Designing a minibinder against S-adenosylmethionine decarboxylase proenzyme

A helix-borne tryptophan is the landmark of this site, which also takes in a strand and an arginine-bearing loop. The target is S-adenosylmethionine decarboxylase proenzyme from Thermoprotei, possibly a single domain of it. All structures and outcomes here are computed, and none has been tested by experiment.

Target: MTGKNRGVRGGGVGRHLIVEMFECDPIALDSIETIRTALLDSAVASNSTVVSFDFYRFKPHGVSGYVLVAESHISIHTWPEYGYAAIDVFTCGEHTDPWKGLDVLKDRLKAKKMTVLEIVRGVGIENYEGYWIPPEKRREEAVVATTP

Starting binder, 94 residues: GPKKMYLTSIKRLYVYDPEIDPVPRPVQVIAKAQSDEGEIVTLTINVDDDLNPTIVIKPDDGDDEDALAGAKEAFKPIIDELRADIEENKKLRQ

A model of the two together, with the target as the first chain:
């Protein structure tokens, strides 16, 4: 997979990978246990912090699931009958690398080919600095006078 | 002089085919920059299988040379990053 830190990113709060995986292992794609462990390991590999998760296996086949991380999320939907998985890996903060998380998924699902659309999220939001001032920040002098 | 332009969108497309790719290769970058007056300029980079980029920078409407010049400045870090990705891919192919 591509390495860390690709130079100047042009702003943003996070990287969102929209992924098509092709020619995956159908047994892996239809295994809720495999999918759950792969997404949890992907979250760890991306240097993110797991908050919650849930997974569901459909009749007659296919698995959907997500892992919520403090830094955003990872989700998957599988079509074992086509050897196909639709995945998104979204992590915020400079300490995370969603590409490392994706590499775990590629290896666990044994995807032969994939496409990745990387969307930088929050490009230009610094132009909205001051749009909302949290009450505690706006009132720190007044809060000092009223704090128990 | 060049207008002040700020980035509003950055999207990068990669493909991976292990027959030819040691790591995912960039194939497209689409980015947008906008002025305070609402002028939008789009960067489109397409990268072929031999890793040769074609770079197009074009105003979405009209032909505003000051917006174009400003957008080229805003897009430079994005273009530099793509070139670094291409150089890394070329090295890994050797």

The binder's first strand pairs with the target's strand at M114, V116, E118 and V120, while its helix lies near target R6 and R9. Each mutant is made from, and compared with, the best design so far, called the working design.

1. Binder V15, in the first strand, rests against target T115. What does V15Q do to predicted affinity? It leaves it about the same. Glutamine only grazes target M114 and T115, suggesting that valine's packing contributes little.

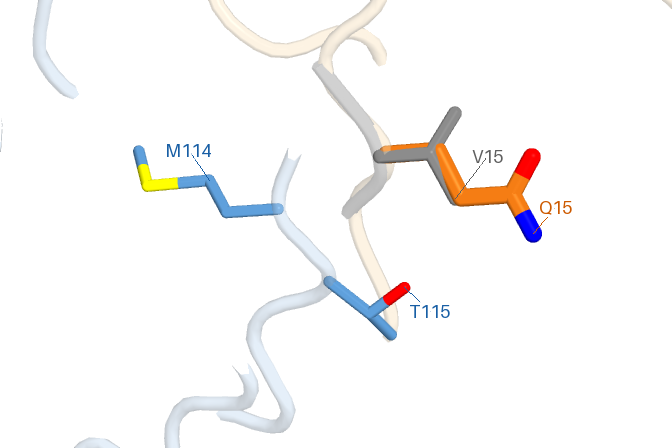
V15Q beside target M114 and T115, with the old side chain gray, the new one orange and target residues blue. These views use one predicted model apiece and draw its polar contacts as dashes; some don't hold up in repeat predictions, and the text doesn't count them.

2. Binder P77, in the helix, has no steady target contact. Is P77M predicted to help binding, hinder it, or neither? Neither, really. Methionine just brushes target G10, probably too lightly to matter.

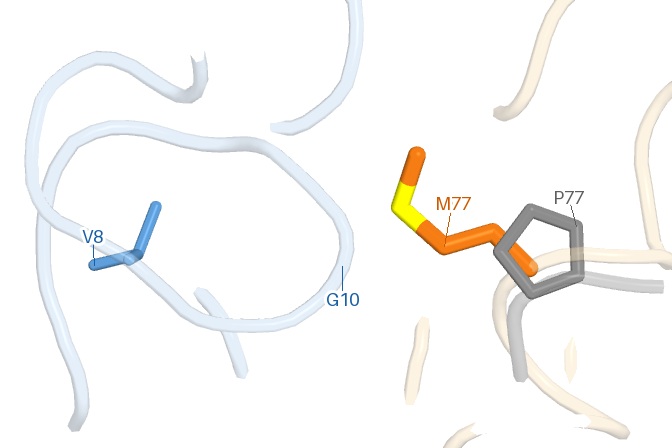
P77M with target V8 and G10.

3. Binder Y14, in the strand, packs against target W99 and shares a backbone hydrogen bond with V116. Does Y14F weaken or strengthen the modelled association? It does neither. Both contacts survive, and binder R12 now packs against target E118. The hydroxyl appears dispensable.

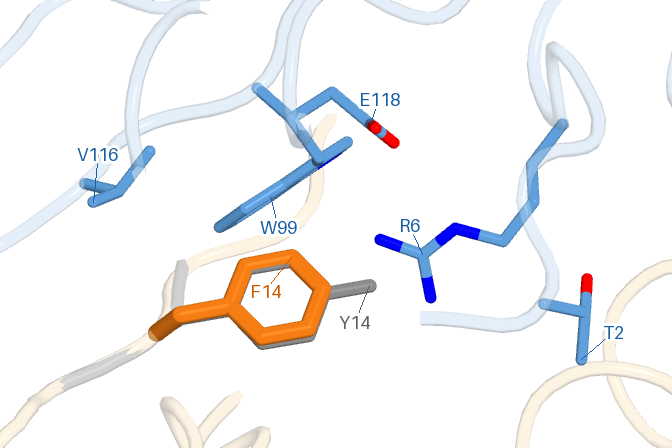
Y14F with target W99, V116 and E118.

4. Binder Y6, early in the strand, leans on target N127. How does Y6H affect predicted affinity? Hardly at all. Histidine hydrogen-bonds to N127, apparently an even trade for tyrosine's packing.

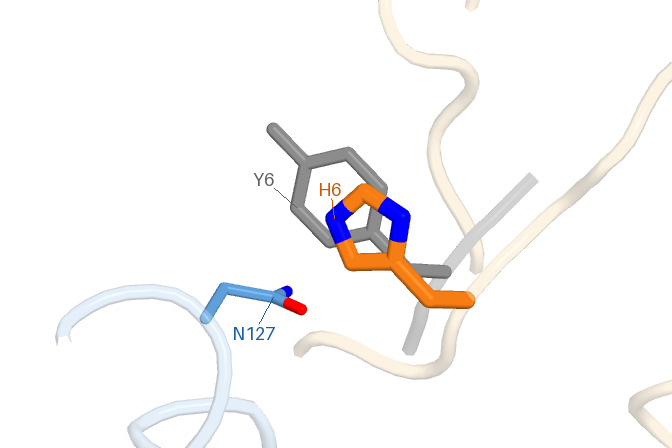
Y6H with target N127.

5. Binder R12, in the strand, forms a salt bridge and a backbone hydrogen bond with target E118, but sits near the like charge of target R9. What is the computed verdict on R12H? Neither help nor hindrance. The backbone bond stays, while the bridge and the repulsion both go, perhaps cancelling out. Binder I10 and P18 also lose their packing on target G10 and K112, respectively.

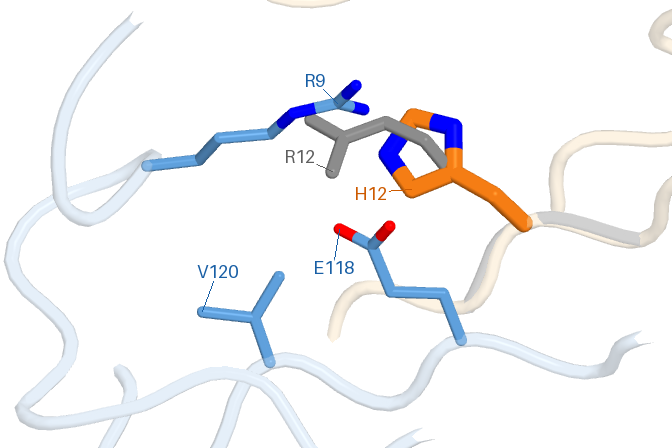
R12H with target R9, E118 and V120.

6. In the binder's helix, E81 packs against target R6 and R9 and forms a salt bridge with R9, while D85 forms one with R6. Does E81D+D85E weaken or strengthen the predicted association? It strengthens it, and this mutant becomes the working design. D81 only skims target G7 and V8, E85 has no steady contact, and binder I10 leaves target G10. Binder R12 is no longer close to target R9, which may ease repulsion. Still, the contacts do not readily explain the gain, and neither mutation can be credited alone.

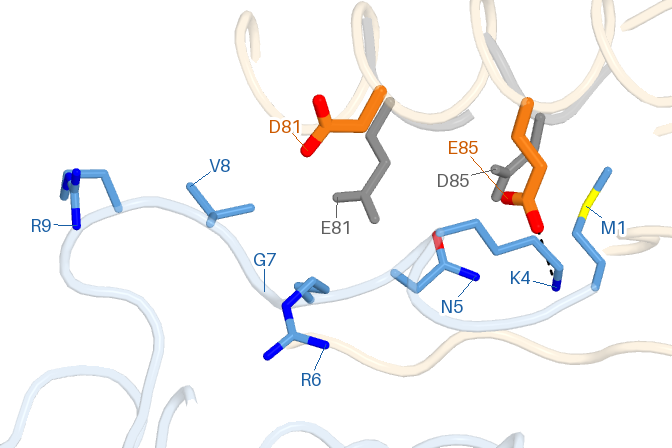
E81D+D85E with target R6, G7, V8 and R9.

7. Binder K11, in the strand, barely reaches target L117, E118 and I119. What does K11Q do to predicted affinity? It raises it, and the mutation is carried forward. Glutamine packs against L117 and I119, plausibly because an uncharged side chain settles more easily on these hydrophobic residues. Binder Y16 and D17 also gain packing on target K113, with D17 adding a salt bridge, although binder P18 loosens from target K112.

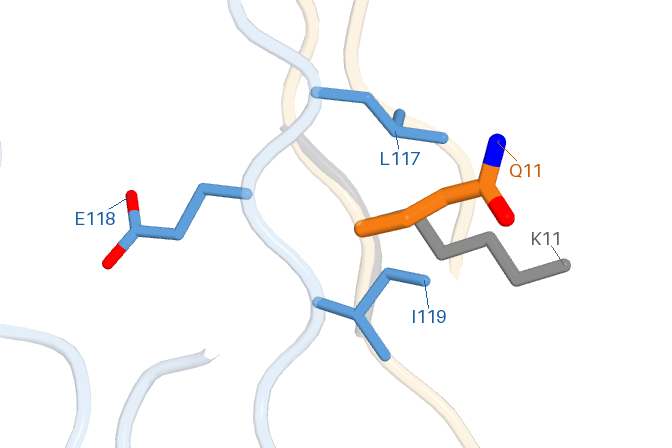
K11Q with target L117, E118 and I119.

8. Binder Y14 still packs against target W99 and pairs with the backbone of V116. Is Y14W a help or a hindrance to modelled binding? A hindrance, so tyrosine stays. Tryptophan keeps both contacts and adds packing on target E118, but binder P24 loses its contact with W99. Since phenylalanine is tolerated, the likely problem is bulk: the double ring may crowd out its neighbour.

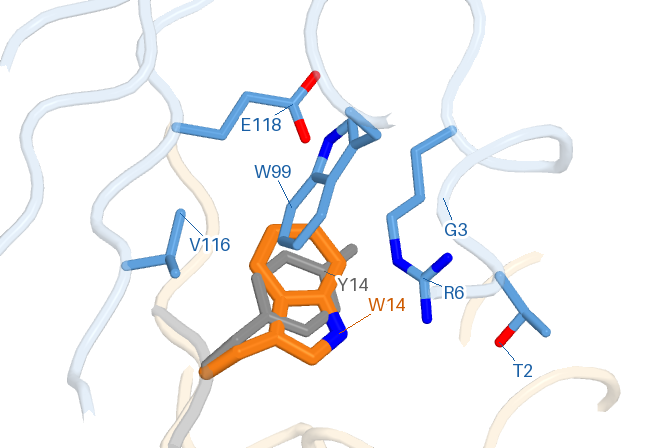
Y14W with target W99, V116 and E118.

9. Binder Y6 now only grazes target N127. Does Y6F weaken or strengthen the computed association? It does neither. Phenylalanine packs against N127 to no clear benefit. With tyrosine, histidine and phenylalanine all serving, this contact seems peripheral.

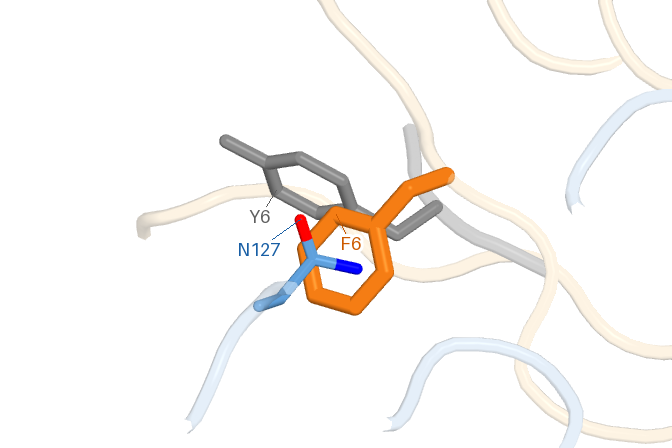
Y6F with target N127.

10. Binder P18, in the loop after the strand, lightly touches target K112. What happens to predicted affinity with P18S? It rises, and serine joins the working design. S18 packs against K112 and hydrogen-bonds to its backbone through both main chain and side chain. Serine offers a backbone NH and a hydroxyl that proline lacks, which probably lets the strand pairing extend. Elsewhere, binder D81 gains packing on target R9, while binder D17 loses its salt bridge to target K113.

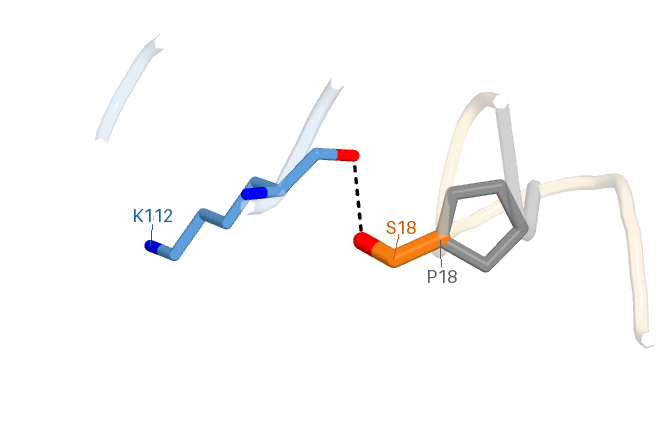
P18S with target K112.

11. Binder D60 sits in a loop with no steady target contact. Is D60N expected to help or hinder binding? Neither. Asparagine makes no contact either, and the charge is probably too distant to matter.

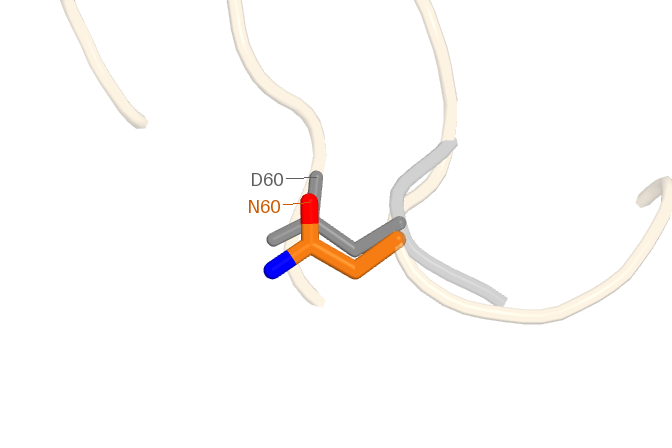
D60N, with no target residue near enough to be drawn.

12. Binder A84, in the helix, has no lasting contact with the target. Does A84E weaken or strengthen the predicted association? It makes little difference. Glutamate finds no steady partner, and binder D81 loses a salt bridge it has by now formed with target R9. That bridge may therefore count for little.

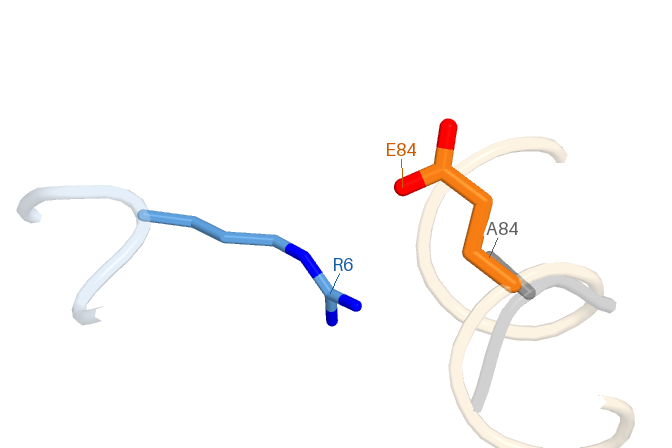
A84E with target R6.

13. In the working design's helix, E85 now forms a salt bridge with target R6, while E88 has no steady partner. What does E85Q+E88H do to computed affinity? It leaves it roughly unchanged. Q85 gives up the bridge and merely brushes target R9, and H88 stays out of contact. An exposed bridge to a loop may be worth little, though the two mutations cannot be separated here.

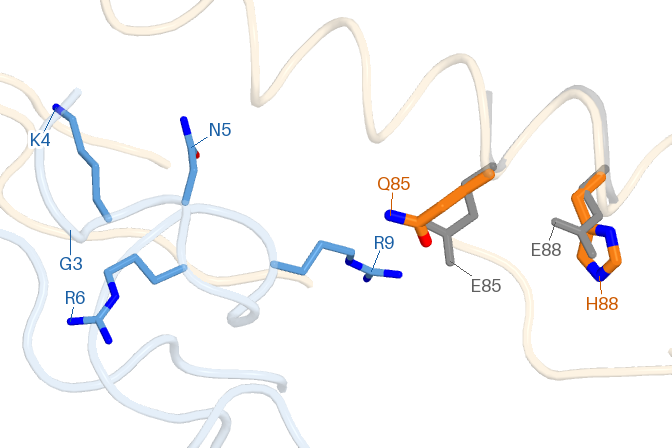
E85Q+E88H with target R6 and R9.

14. Binder Q11, in the strand, rests against target L117. What is the verdict on Q11Y for predicted binding? Neither better nor worse, so glutamine remains. Tyrosine packs against target I119 instead, which fits the idea that uncharged side chains of different sizes suit this patch.

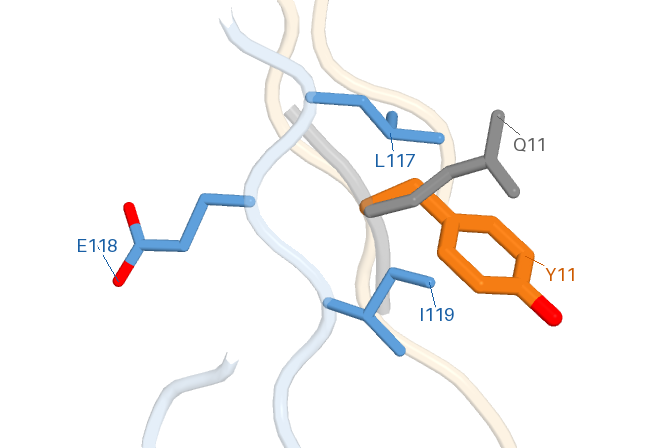
Q11Y with target L117, E118 and I119.

15. Binder E88, in the helix, makes no steady target contact. Does E88Y weaken or strengthen the modelled association? It does neither. The ring also fails to engage the target, so its extra surface presumably goes unused.

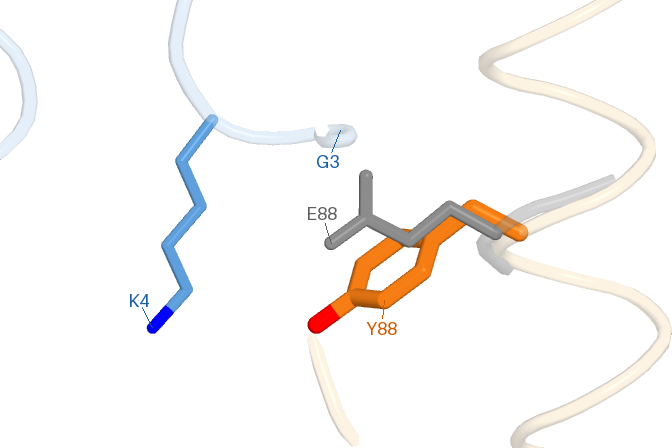
E88Y with target G3 and K4.

16. Binder E88 remains without a partner on the target. How does E88R affect predicted affinity? It leaves it much as it is. Arginine makes no steady contact, and this indifference to charge reversal suggests the position lies outside the interface.

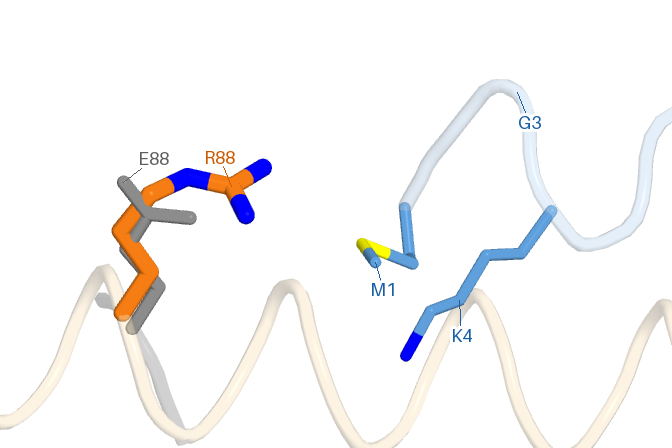
E88R with target M1, G3 and K4.

The best design overall is the mutant from step 10, carrying K11Q+P18S+E81D+D85E. It is predicted to bind far better than the start, and its interface is modelled with confidence.

Final binder: GPKKMYLTSIQRLYVYDSEIDPVPRPVQVIAKAQSDEGEIVTLTINVDDDLNPTIVIKPDDGDDEDALAGAKEAFKPIIDDLRAEIEENKKLRQ

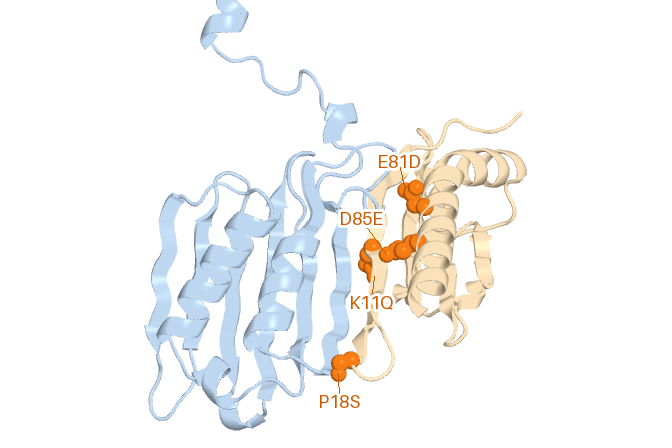
The final complex, with the target pale blue, the binder pale orange and the side chains that differ from the start as orange spheres.

The predictions favor a binder that pairs with the target's strand. Binder I10, R12, Y14, Y16 and S18 make backbone hydrogen bonds to target V120, E118, V116, M114 and K112, respectively. At position 18, they favor a small hydrogen-bonding residue, serine, over proline. At position 11, they favor an uncharged side chain, glutamine or tyrosine, over lysine beside target L117 and I119. Against target W99, they favor a single aromatic ring at position 14, with room for binder P24. Tryptophan at 14 is the substitution to avoid.

Further packing comes from binder I10 on target V120 and V123, binder L13 on target L117, and binder Y16 on target K106 and K112 to M114, though no mutant tests these side chains. In the helix, the predictions favor D81 with E85, which end up facing target R9 and R6, but their salt bridges come and go and seem individually dispensable. The substitutions tried at binder positions 6, 12, 15, 60, 77, 84 and 88 bring no clear predicted gain.